Biochemist: The target is the conjugal transfer protein TraD from Acidithiobacillus: MISQAENAQMRHIAALESAKRARETLIRIRRAHERKIKVIKCKGRNHKRLMVGGLADIAGILEMDKETLLGAFMALAGIFNDSAESATTAGWKLTGASELAQHGATRLKK

The starting minibinder is: PPTPRPEALRILRGHLRTLRRLGRELERAPGATPTALEAMRIRIIVVEEIIRLVAKGQADIDAVLAIAKQIVAGARQAVRDSQ

The predicted pose of the binder on its target:
Amino acid sequence: MISQAENAQMRHIAALESAKRARETLIRIRRAHERKIKVIKCKGRNHKRLMVGGLADIAGILEMDKETLLGAFMALAGIFNDSAESATTAGWKLTGASELAQHGATRLKK
Amino acid sequence: PPTPRPEALRILRGHLRTLRRLGRELERAPGATPTALEAMRIRIIVVEEIIRLVAKGQADIDAVLAIAKQIVAGARQAVRDSQ
Repeated sequence: MISQAENAQMRHIAALESAKRARETLIRIRRAHERKIKVIKCKGRNHKRLMVGGLADIAGILEMDKETLLGAFMALAGIFNDSAESATTAGWKLTGASELAQHGATRLKK
Repeated sequence: PPTPRPEALRILRGHLRTLRRLGRELERAPGATPTALEAMRIRIIVVEEIIRLVAKGQADIDAVLAIAKQIVAGARQAVRDSQ
């Protein structure tokens, strides 16, 4: 026959294990949230990569040799690092906006 | 819709106050054991961490609110068991 004192201690041991499990559950929830945020960032990054590929297609450089294309991108990055808000980049934005408008109108019927 | 962060923090801080009150009651209870007191210490630590995570936007708010609610219920039962 288990005494009242022994029954109470058994309940307190179970309560301790329950509190420890709650702590473990919190750790898992934190980690799951971190992974969810990482997935959202990865999906956004992948979308940007597809968009850049589409822009390369529109610009007519999609089939450029990969080593040559990378070199061109590195030269472009160098220009931005030297003068991020130059008249050159403003002109590029106008040219690109005009081409996207023309390209979008042509593809709208697909 | 998800619970807004300010509302969640108010709820959680209320839970923490309740846990601290129950902890003091447990310390005075004739049936309190070191095991029961340690379980209460862990409960308070967990809710304190939940508050920090919610304030930093580093947790699913509704998930941690459910944990906090269950923690408080367990703490009330522990005090009853120690009478």

Structural biologist: All structures and binding outcomes here are computed, and none has been checked by experiment.

Biochemist: Do E38R and I67V together disrupt the binder's association with the target?

Structural biologist: No, predicted association improves, and both changes carry forward. In the binder's second helix, Arg38 still rests on target Leu16, despite bringing a like charge near Lys20. In the third helix, Ile67 lay against target Thr25 and Ile29, which the smaller valine only grazes. Binder Val64 now reaches Ile29, and binder Thr33 hydrogen bonds to target His12. Those additions may help, but neither change can take sole credit.

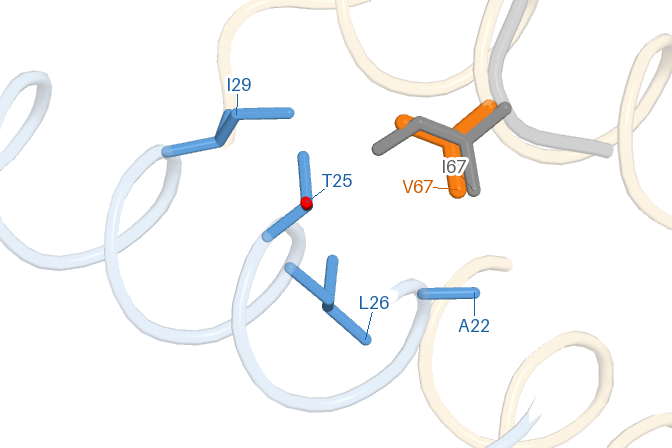
I67V beside target Ala22, Thr25, Leu26 and Ile29, with the old side chain gray, the new one orange and target residues blue. The close-ups each come from a single predicted structure, whose polar contacts are dashed; only those that persist from model to model count as bonds in the text.

Biochemist: What is the expected binding outcome of E49S?

Structural biologist: Probably much weaker binding than the best design so far, with no reliable bound arrangement. Binder Glu49 leans on target Leu26, and serine may be too short to supply that contact.

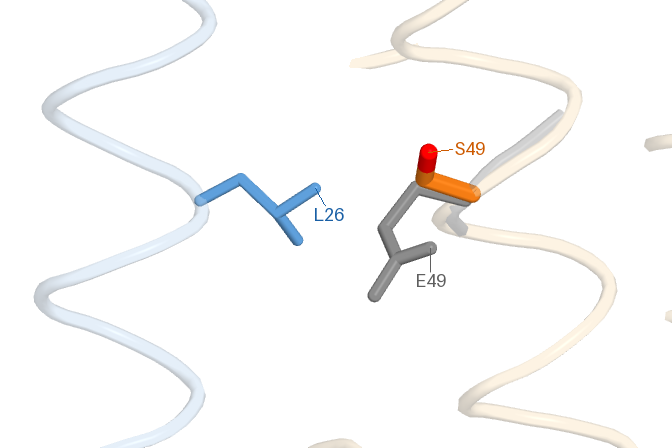
E49S near target Leu26, overlaid on the earlier design's pose.

Biochemist: Would T35D with R43E be a gain or a loss for binding?

Structural biologist: A large predicted loss, leaving the binder's position uncertain. Binder Thr35 nestles against target His12, Ile13 and Leu16, while binder Arg43 skims Ala15 and Ala19. Carboxylates may be costly to bury against these largely nonpolar patches, though either change could be responsible.

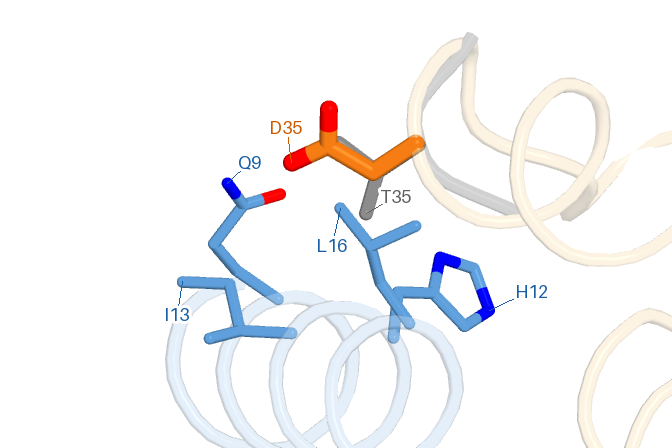
T35D near target Gln9, His12, Ile13 and Leu16, overlaid on the earlier design's pose.

Biochemist: Do R38L and A39S disrupt association?

Structural biologist: Yes, severely in the prediction, which finds no convincing complex. Binder Arg38 and Ala39 both touch target Leu16. Serine may put a hydroxyl where a methyl fits better, but its effect cannot be separated from the leucine's.

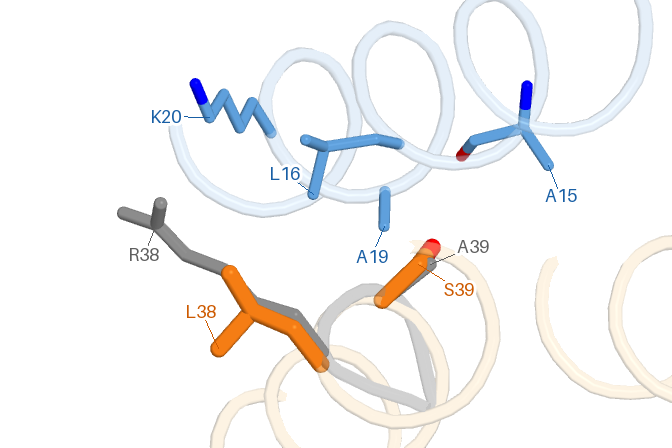
A39S and R38L near target Ala15, Leu16, Ala19 and Lys20, overlaid on the earlier design's pose.

Biochemist: What should we expect from L53Q with Q58H?

Structural biologist: Probably greatly diminished binding, without a dependable pose. Binder Leu53 covers target Leu26 and Arg30, whereas Gln58, in the following binder loop, only brushes target Arg30 and His33. Making the leucine's site polar is a plausible cause.

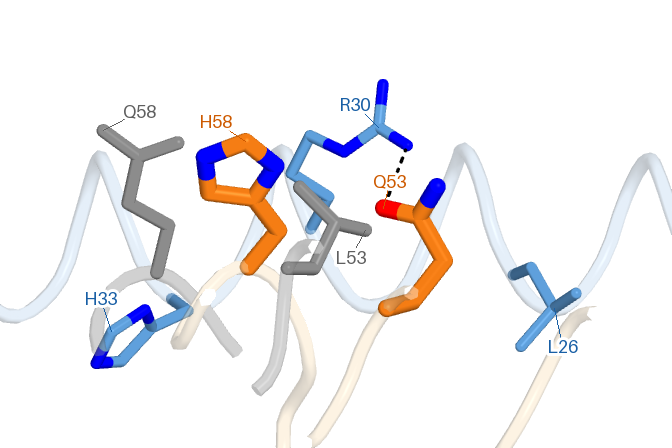
L53Q and Q58H with target Leu26, Arg30 and His33.

Biochemist: Would Q58Y with D81H be a gain or a loss?

Structural biologist: A large computed loss, and the docking becomes uncertain. Binder Asp81 forms a salt bridge with target Arg11, which histidine cannot reproduce. The bulky tyrosine, replacing a glutamine with little target contact, could also contribute.

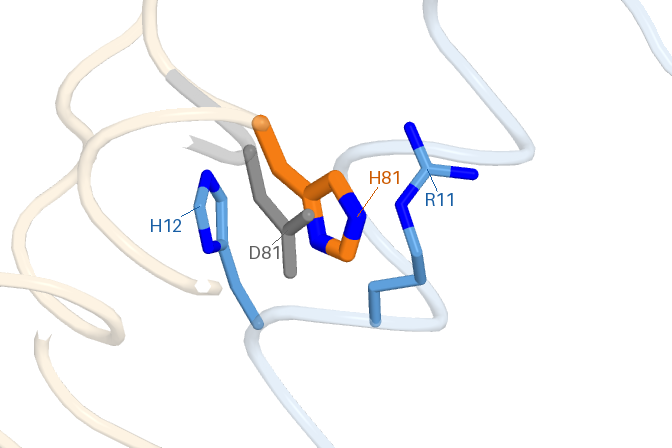
D81H with target Arg11 and His12.

Biochemist: Does I42T disrupt association?

Structural biologist: Yes, predicted association falls sharply, with no trustworthy placement. Binder Ile42 sits against target Ala19. Threonine is also branched, but smaller and more polar, so it may cover that methyl group poorly.

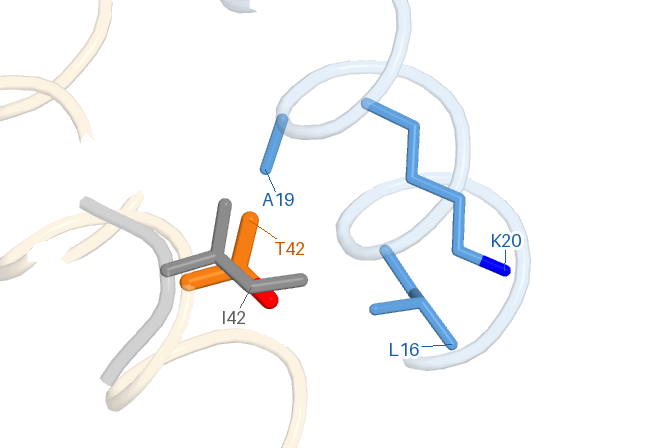
I42T with target Leu16, Ala19 and Lys20.

Biochemist: What is the expected outcome of A63V with D81L?

Structural biologist: Probably far weaker binding, with no well-defined complex. Binder Ala63 fits against target Ile29, where valine may be crowded, and Leu81 lacks the charge to pair with target Arg11. Either could matter.

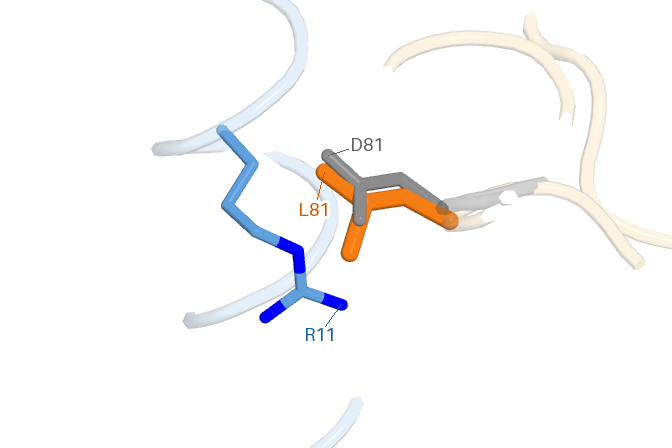
D81L near target Arg11, overlaid on the earlier design's pose.

Biochemist: Would L53F with D81W be a gain or a loss?

Structural biologist: A predicted loss. Binder Phe53 keeps the leucine's contacts with target Leu26 and Arg30, while Trp81 trades the salt bridge for packing against target Arg11 and His12. Elsewhere, binder Thr33 lets go of His12 and binder Glu49 of Leu26, suggesting that the added bulk disturbs the fit.

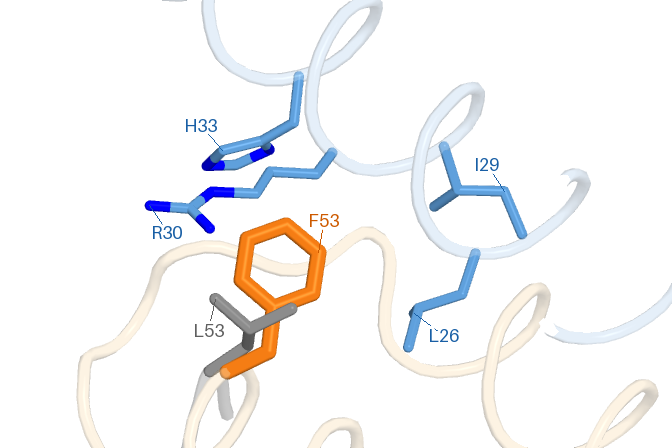
L53F with target Leu26, Ile29, Arg30 and His33.

Biochemist: Do G31H and A63F disrupt association?

Structural biologist: Yes, modelled association is much poorer, and no credible pose emerges. Binder Gly31 lies in a loop, scarcely meeting target His12, and histidine could restrict its backbone. Phenylalanine may also overfill the alanine's space against target Ile29.

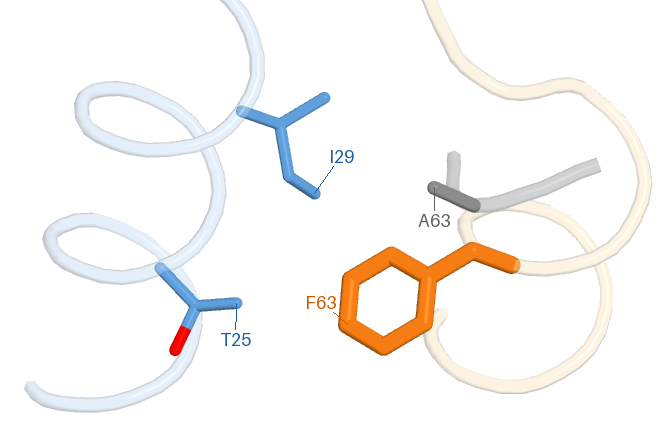
A63F with target Thr25 and Ile29.

Biochemist: What outcome is expected for I50G?

Structural biologist: Probably improved binding, making this the best design so far. Binder Ile50 pressed on target Leu26, which glycine hardly reaches. Binder Val64 switches from target Ile29 to Leu26, and Val67 engages target Thr25, although the Asp81 salt bridge disappears. Glycine usually destabilizes helices, but removing bulk here may let the third helix settle better.

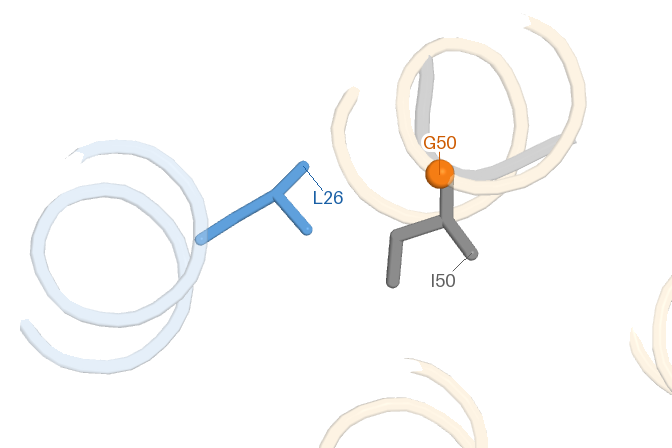
I50G with target Leu26.

Biochemist: Would P4D with E27R be a gain or a loss?

Structural biologist: Neither, as predicted, so they are not kept. These binder positions, in a loop and the first helix, make no lasting target contact before or after. Binder Asp81 regains its bridge to target Arg11 without evident benefit.

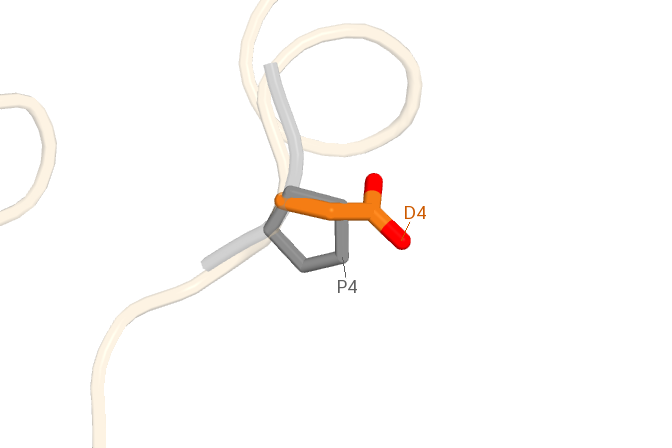
P4D, with no target residue close enough to draw.

Biochemist: Do V67L and A78L disrupt association?

Structural biologist: No, predicted association is promoted, and both carry forward. Where binder Val67 met target Thr25, leucine spans Ala22, Thr25, Leu26 and Ile29. Binder Leu78 reaches target Ala15, whereas alanine had no steady partner. Binder Arg43 also gains a hydrogen bond to Ala15's backbone and contact with target Ala19. Broader hydrophobic coverage plausibly explains the pair's benefit.

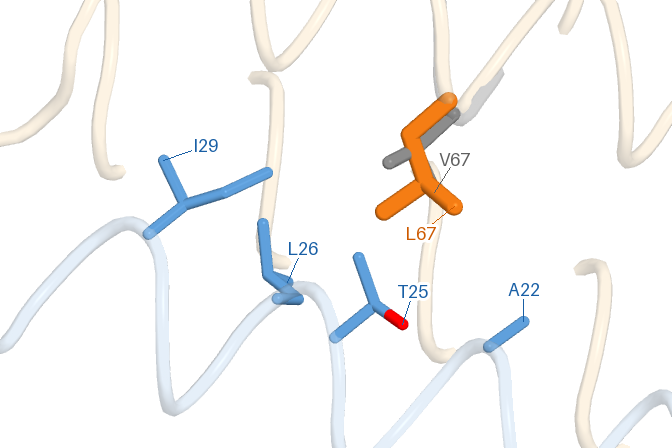
V67L with target Ala22, Thr25, Leu26 and Ile29.

Biochemist: What should we expect from I42Q with R43V?

Structural biologist: Probably unchanged binding, so the best design so far stands. Binder Gln42 loosens the isoleucine's contact with target Ala19, while Val43 still touches Ala19 but loses the backbone hydrogen bond. Binder Leu78 gains target His12, and Leu67 loses target Ile29. The contacts don't explain why glutamine is tolerated here when threonine fares badly in the earlier background.

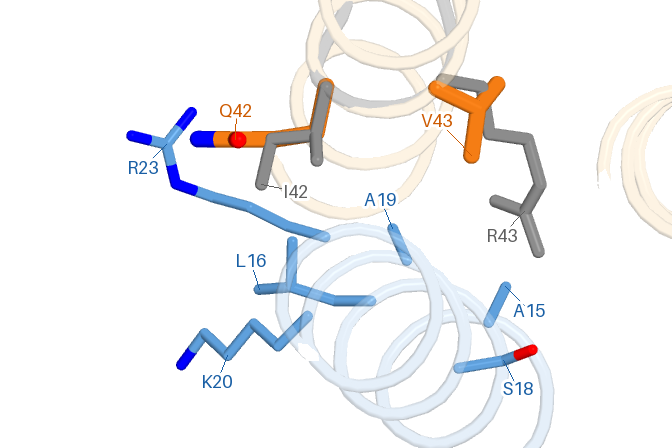
R43V and I42Q with target Ala15, Leu16, Ser18, Ala19, Lys20 and Arg23.

Biochemist: Would R43K with L53F be a gain or a loss?

Structural biologist: Neither in the prediction, and they are set aside. Binder Lys43 lacks the arginine's hydrogen bond and only grazes target Ala15 and Ala19. Phe53 preserves contact with target Leu26 and Arg30, so an aromatic ring seems acceptable in this setting.

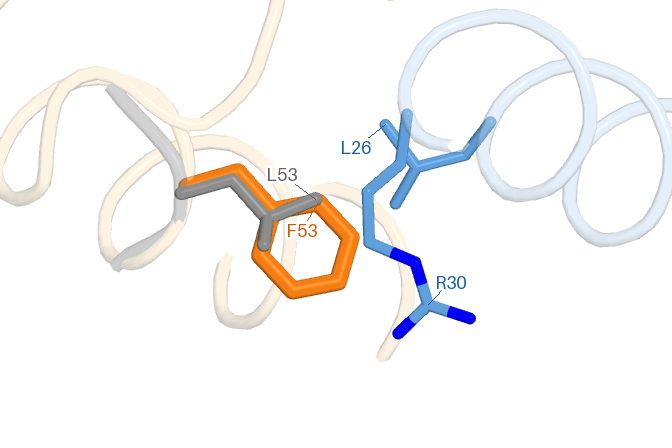
L53F with target Leu26 and Arg30.

Biochemist: Do R43K and D81E disrupt association?

Structural biologist: No, computed association is about the same, and neither is kept. Binder Lys43 retains contact with target Ala19 but not the bond to Ala15. Binder Glu81 touches target Arg11, without the aspartate's salt bridge or the backbone hydrogen bond to target His12. These polar links appear dispensable here.

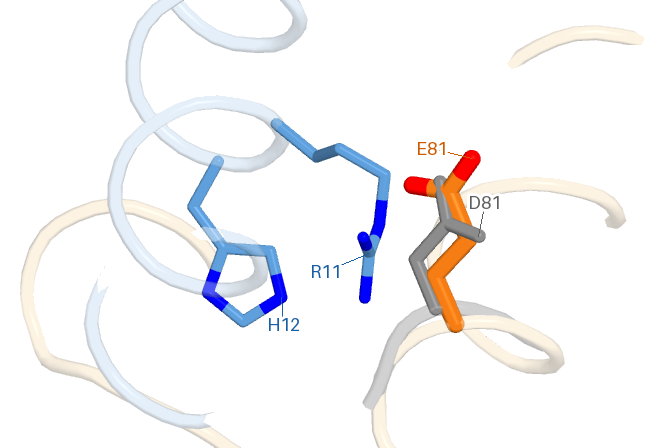
D81E with target Arg11 and His12.

Biochemist: Which design ranks highest overall?

Structural biologist: The one carrying E38R, I50G, I67L and A78L relative to the start. It ranks far above the starting design, with a confidently predicted interface: PPTPRPEALRILRGHLRTLRRLGRELERAPGATPTALRAMRIRIIVVEEGIRLVAKGQADIDAVLALAKQIVAGARQLVRDSQ

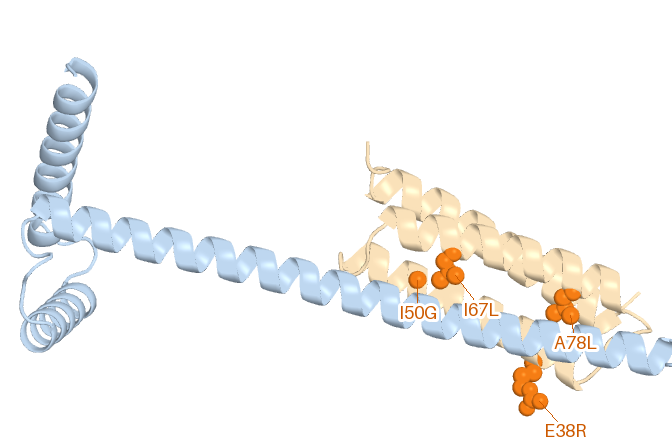
The whole final complex, with the target pale blue, the binder pale orange and side chains that differ from the start as orange spheres.

Biochemist: What does this target want from a binder?

Structural biologist: The predictions favor two binder helices making mostly nonpolar contact along the target's helical face. Binder Thr35 and Ala39 suit the patch around target Leu16, and Leu78 covers target Ala15. Farther along, the predictions favor a long side chain at binder position 49 and sizable hydrophobic ones at 53 and 67, surrounding target Leu26, with small residues at 50 and 63 apparently leaving room to pack.

They argue against serine at 49 and threonine at 42. Less certainly, because the changes come in pairs, they disfavor acids at 35 and 43, polar replacements at 39 and 53, and bulk at 63. An acidic residue at 81, near target Arg11, looks safest, although the salt bridge itself seems to matter less than a close fit along the helix.